# A helical minibinder on a DNA ligase adenylation domain

The binder covered a stretch of the target's helices rich in tyrosine and methionine, together with an aromatic patch near the N-terminus, bordered by arginines. The target was a LIGANc-type DNA ligase adenylation domain from an unclassified Caudoviricetes virus, and the binder had 93 residues. Every structure and binding outcome here was computed, and none was measured.

Target sequence: MIRFPRRWNAITCINYLQRKIILNSIAYYKYDKSFVSDSYFDEMSHQLVQMQKDFTGNIEADTEYGYMMYDFDGSTGFDLPDRLFPHDKEYLTQMTEYYIRRHEKPKPVKKTTKTGRRKLF

Starting binder: NEEEEEENISKEDEKEYNKKYKEISKEFEKLEEEGGSEKEFEKVYEKAKKLLKEIIKKYPNSSKAIRKLRAKVKLLIMKIALNIVEIYEKKDQ

Co-folded model of the target and the binder:
Amino acid sequence: MIRFPRRWNAITCINYLQRKIILNSIAYYKYDKSFVSDSYFDEMSHQLVQMQKDFTGNIEADTEYGYMMYDFDGSTGFDLPDRLFPHDKEYLTQMTEYYIRRHEKPKPVKKTTKTGRRKLF
Amino acid sequence: NEEEEEENISKEDEKEYNKKYKEISKEFEKLEEEGGSEKEFEKVYEKAKKLLKEIIKKYPNSSKAIRKLRAKVKLLIMKIALNIVEIYEKKDQ
């Protein structure tokens, strides 16, 4: 389950989960890459479903990808890229490519620090 | 009559927004390289969200140029968000 800063409102958290789930779906189907375990992905998916159920507003109108994720039940994540408007698919594909490059990029020559930021994956 | 299609962003606004984007992006890249704190990333995150909100408010019916600018800012927002969540997940250990 993803932990968010306390000051992030519900919309910010929901938007993040929508983006993260879609980018993992794009990575899997377009690039044959998996950056999280199946259980981690299932936990994110369940978390989004629960947060959308608890949201007091209109998911479809009020969230970034609610137009295609408002009825997301946590079990159908694999067709999500096909539900995107073309411009949204373009944006999330670019984000997915950035994410892939970060995971597979060789470490910089002077990257090994005691407190260096670790790659999320 | 071919030039009055969807161009509705002023050149002054486009220049200003791209300048703000570049400044925010440079701040983020420095934090990413040096290992910023959660509070430092949150400050940059709020700047990026504010910029996107300003662009959408002034240009709600976007031209192609506005859509490209918004896309760059949205991508930056998500990159920052990934770093913030990484820091929070680490605090659980």

Binder helix 3 made most of the starting contacts. Its Met78 and Leu82 lay against target Tyr16 and Met95, while its Ile84, Val85 and Tyr88 covered the patch formed by target Phe4, Pro5 and Trp8. Helices 1 and 2 added salt bridges at the rim. All edits below were made in the binder.

## The rim and the centre of helix 3

With Glu38Met, Asn83Trp and Glu89Trp, the modelled interface deteriorated. Trp89 exchanged a hydrogen bond to target Tyr40 for packing on Ile2 and Arg3, and Trp83 reached target Tyr98 and Arg102, while Met38 found no stable partner. The binder shifted, and its Glu32 lost the salt bridge to target Arg102. The added bulk apparently did not repay the lost polar contacts.

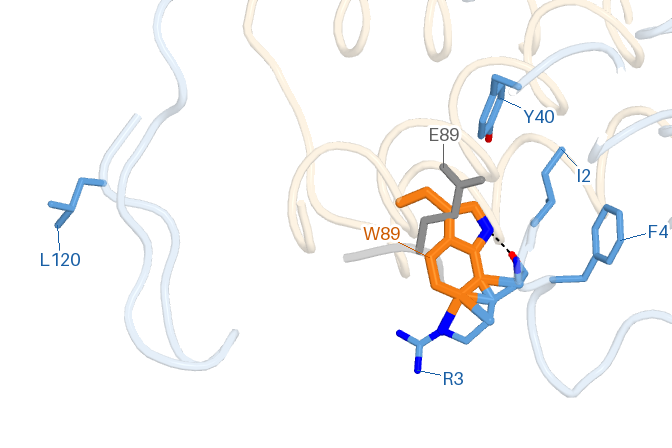
Glu89Trp beside target Ile2, Arg3 and Tyr40, with the old side chain gray, the new one orange and target residues blue. Throughout, dashed lines are the polar contacts of just the one model drawn; a bond that most other predictions lack is treated as absent in the text.

Met78Leu, Leu82Ile and Glu86Met made the modelled interface deteriorate sharply. Positions 78 and 82 both let go of target Tyr16 and Lys20, although Leu78 gained target Tyr91 and Met86 met Arg102. The new branched side chains probably fitted the central surface less well.

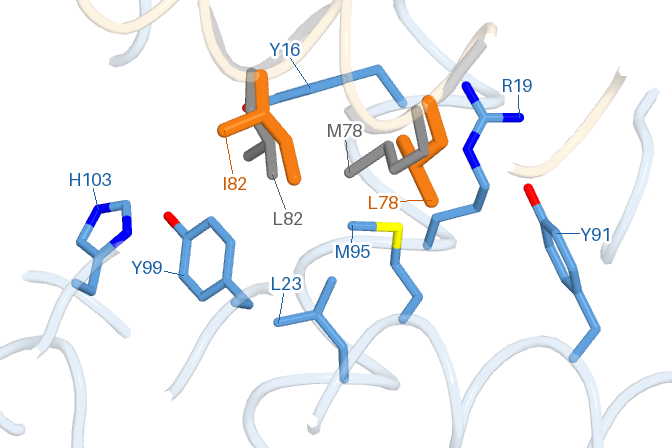
Met78Leu and Leu82Ile with target Tyr16, Arg19, Met95 and Tyr99.

A large deterioration also followed Glu32Tyr, Glu86Val and Tyr88Ile. No reliable binding arrangement was predicted, so the new contacts could not be read. The variant had removed both the acid paired with target Arg102 and the ring covering target Arg3, Phe4 and Pro5.

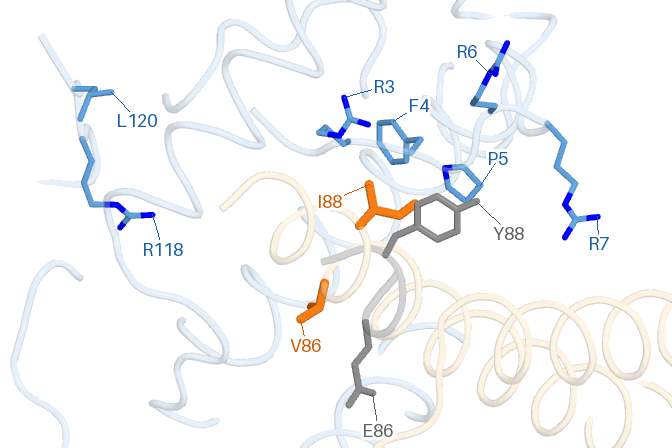
Tyr88Ile and Glu86Val near target Arg3, Phe4 and Pro5.

For Lys79Gly, Asn83Phe and Ile84Phe, the modelled interface deteriorated greatly, and the binder's placement was uncertain. Lys79 had rested on target Met95 and Tyr98, and Ile84 on Pro5 and Trp8. Glycine offers no side chain for such packing and can loosen a helix.

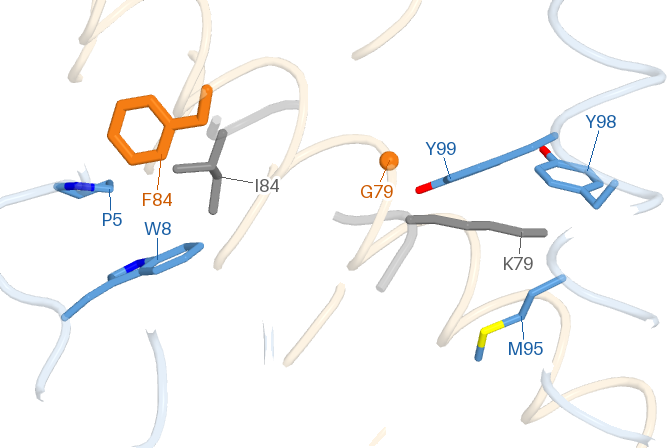
Ile84Phe and Lys79Gly with target Pro5, Trp8, Met95 and Tyr98.

Tyr45Ile, Lys79Pro and Asn83Glu brought a steep deterioration, again without a trustworthy complex. The ring on target Trp8 and the long chain on target Met95 and Tyr98 had been replaced together, so neither could be singled out.

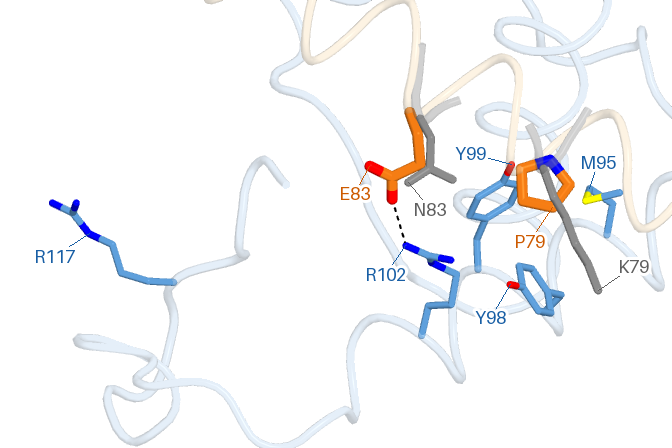
Lys79Pro and Asn83Glu near target Met95, Tyr98 and Arg102.

The modelled interface deteriorated heavily with Glu32Gly, Glu86Gln and Asp92Leu, and the binder had no well-defined position. Glu32 and Asp92 had formed salt bridges to target Arg102 and Arg3. Removing so much negative charge may have suited this basic rim poorly.

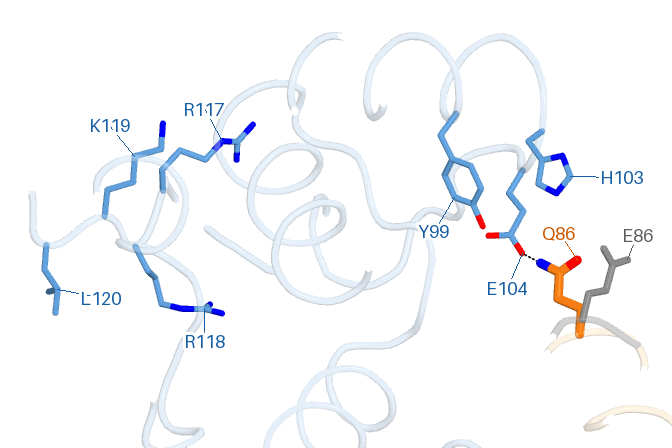
Glu86Gln near target Tyr99, His103 and Arg118.

After Arg67Asn, Ile77Leu and Lys79Pro, the modelled interface deteriorated. Position 67 lost its backbone hydrogen bond to target Tyr91, and Leu77 only grazed target Arg19. Pro79 kept target Met95 but not Tyr98. Binder Met78 and Leu82 also lost contacts, perhaps because proline disturbed their helix.

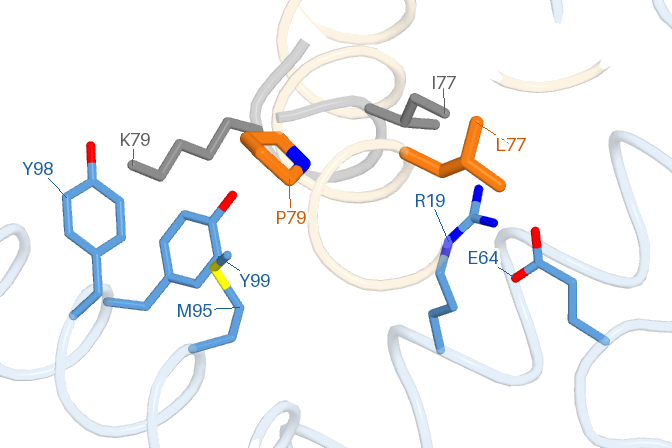
Lys79Pro and Ile77Leu with target Arg19, Met95 and Tyr98.

## The N-terminal patch and its neighbours

Glu38Ala, Tyr45Ile and Val85Met led to a deterioration. Met85 kept valine's partners, target Phe4, Trp8 and Tyr16, but Ile45 no longer reached Trp8 and Ala38 sat free. The binder moved, drawing its Ala81 and Leu82 off target Tyr16 and putting its Lys79 near the like charge of target Arg101.

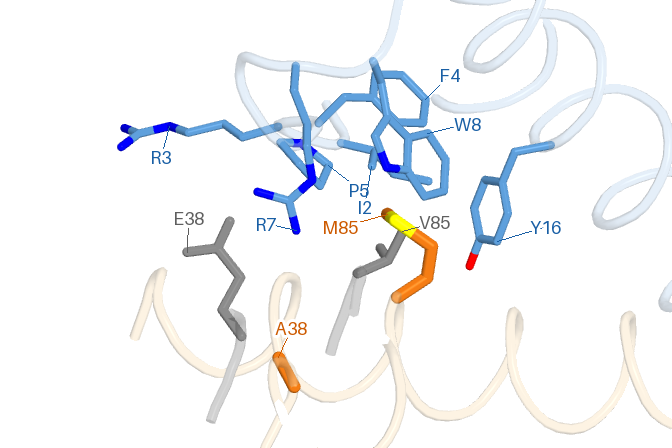
Val85Met and Glu38Ala with target Phe4, Pro5, Trp8 and Tyr16.

With Tyr45Phe, Val85Phe and Asp92Asn, the modelled interface improved. Phe85 retained target Phe4, Trp8 and Tyr16 and extended to Ile2, while Phe45 added target Thr12 to its contact with Trp8. Asn92 gave up the salt bridge to target Arg3. Fuller coverage of the hydrophobic patch plausibly outweighed that loss, though no edit was tested alone. This variant became the best design so far.

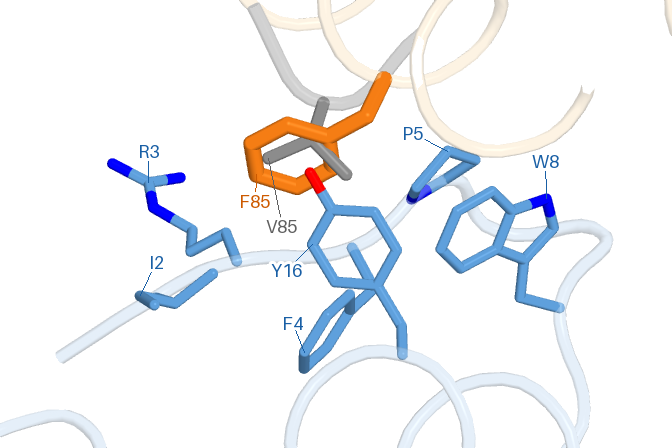
Val85Phe among target Ile2, Phe4, Trp8 and Tyr16.

On that new background, Phe45Met, Lys79Val and Asn83Gln caused a severe deterioration, leaving no dependable model of the complex. The edits removed the ring on target Trp8 and Thr12, shortened the chain on Met95 and Tyr98, and lengthened an amide that now hydrogen-bonded to Arg102.

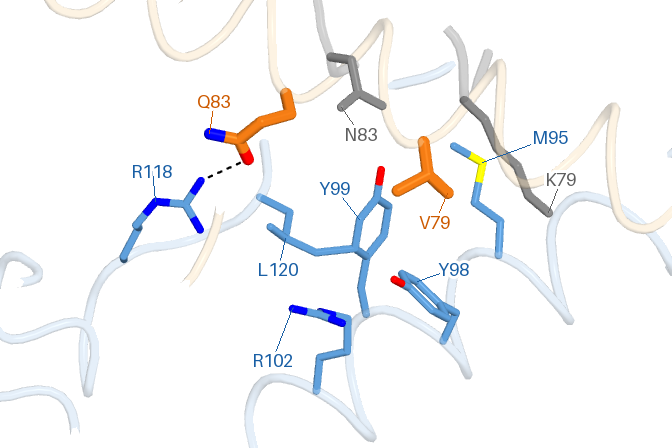
Lys79Val and Asn83Gln near target Met95, Tyr98 and Arg102.

## Along the length of helix 3

Lys64Leu, Lys68Asp and Lys74Asn left the modelled interface essentially unchanged. Asn74 lost a salt bridge to target Asp88 but hydrogen-bonded to target Arg19 and Glu64. Asp68 stayed on target His87 and bonded to Tyr91, while Leu64 made no lasting contact. These polar exchanges seemed to balance, and the edits were not kept.

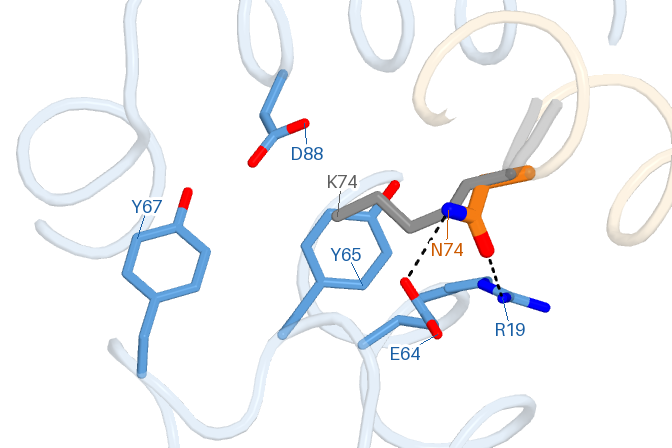
Lys74Asn with target Arg19, Glu64 and Asp88.

Leu75Thr, Phe85Tyr and Tyr88Gln made the modelled interface deteriorate markedly. Thr75 kept target Tyr91 and Met95, but Tyr85 lost target Phe4 and Trp8, and Gln88 held only Pro5. A hydroxyl and an amide were probably poor matches for this largely nonpolar patch.

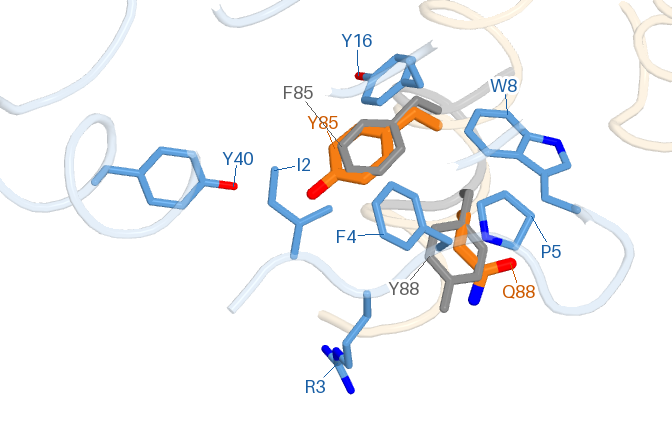
Phe85Tyr and Tyr88Gln with target Phe4, Pro5, Trp8 and Tyr16.

The deterioration was also large for Lys68Met, Ile77Val and Asn83Leu. Leu83 touched target Arg102 but could not hydrogen-bond to it as asparagine had. Met68 left target His87, and Val77 had no regular partner. The binder shifted, pulling its Phe45 away from target Trp8 and Thr12.

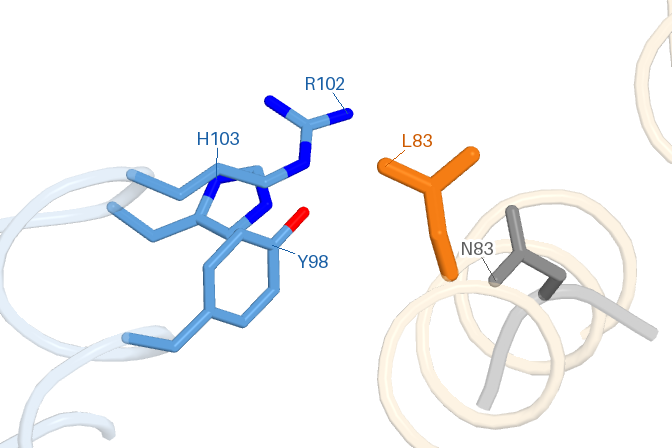
Asn83Leu beside target Tyr98, Arg102 and His103.

Ala71Gly, Ile80Ala and Tyr88Phe improved the modelled interface. Phe88 still covered target Arg3, Phe4 and Pro5 without tyrosine's hydrogen bond to the Phe4 backbone, suggesting that the ring mattered more than the hydroxyl. Gly71 gave up most of alanine's packing, and position 80 remained out of contact. Binder Arg67 settled against target His87 and Tyr91, and Leu75 reached target Gln94. The contacts did not clearly explain the gain. These edits joined the best design so far.

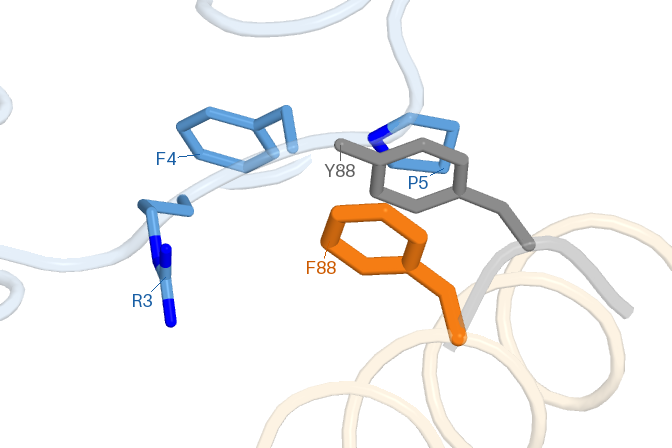
Tyr88Phe against target Arg3, Phe4 and Pro5.

## The aromatic cluster and the central helices

With Phe45Tyr, Phe85Tyr and Phe88Gln, the modelled interface deteriorated drastically, and no credible placement emerged. The phenylalanines facing target Thr12 and the patch around Phe4 had all become more polar. Tyr85 and Gln88 had again come together, so their effects could not be separated.

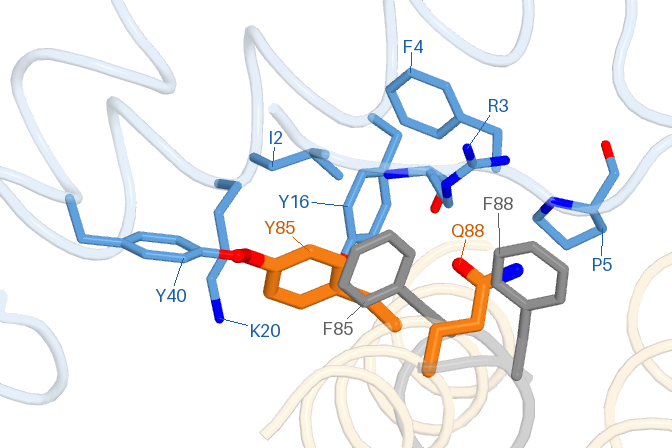
Phe85Tyr and Phe88Gln near target Ile2, Phe4, Pro5 and Tyr16.

A major deterioration followed Leu75Thr, Lys79Met and Phe88Leu. Thr75 lost target Gln94, Met79 lost target Met95, and Leu88 lost its hold on target Arg3, Phe4 and Pro5 altogether. Hydrophobicity alone seemed insufficient at position 88 without a broad ring.

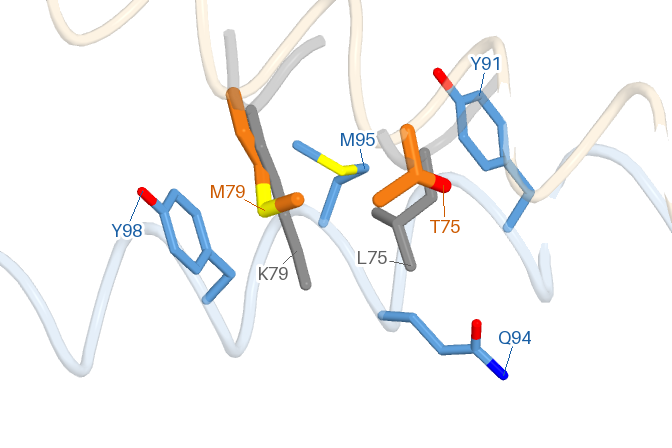
Leu75Thr and Lys79Met with target Gln94, Met95 and Tyr98.

Under Glu38Asn, Glu40Thr and Met78Leu, the modelled interface deteriorated substantially. Positions 38 and 40 had little or no contact before or after. Leu78 kept target Arg19 and Met95 but again lost Tyr16 and Lys20, which pointed to methionine's longer reach as the missing feature.

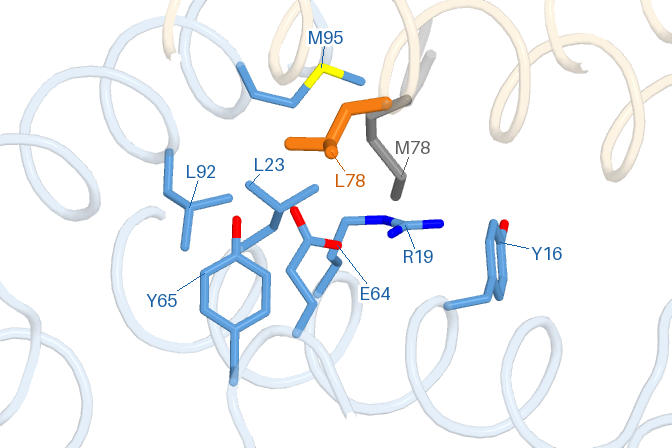
Met78Leu among target Tyr16, Arg19 and Met95.

## What the target wants from a binder

The best design overall carried Tyr45Phe, Ala71Gly, Ile80Ala, Val85Phe, Tyr88Phe and Asp92Asn. Its modelled interface was greatly improved over the start and was predicted with confidence.

Best binder: NEEEEEENISKEDEKEYNKKYKEISKEFEKLEEEGGSEKEFEKVFEKAKKLLKEIIKKYPNSSKAIRKLRGKVKLLIMKAALNIFEIFEKKNQ

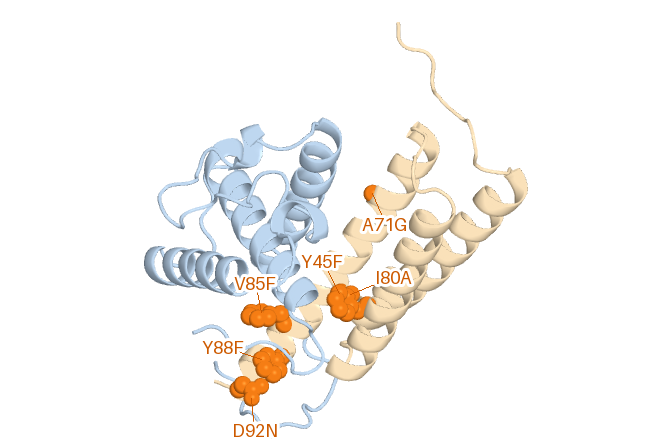
The whole final complex, with the target pale blue, the binder pale orange and side chains that differ from the start as orange spheres.

The predictions favor phenylalanines at binder positions 85 and 88 over the target's N-terminal patch, supported by Ile84 on target Trp8 and Phe45 on target Thr12. In the centre, they favor the long, flexible Met78 spanning target Tyr16 to Met95, with Leu75, Leu82 and the aliphatic stem of Lys79 gathered around that target methionine. At the rim, they favor polar partners: binder Glu32, Asn83 and Glu86 for target Arg102, Glu42 for target Arg7, and Glu89 for target Tyr40.

Because edits came in groups, these preferences remain inferences. The predictions argue against leucine at binder position 78, threonine at 75, replacing Glu32, Lys79 or Asn83, adding a hydroxyl at 85, and giving up the aromatic ring at 45 or 88.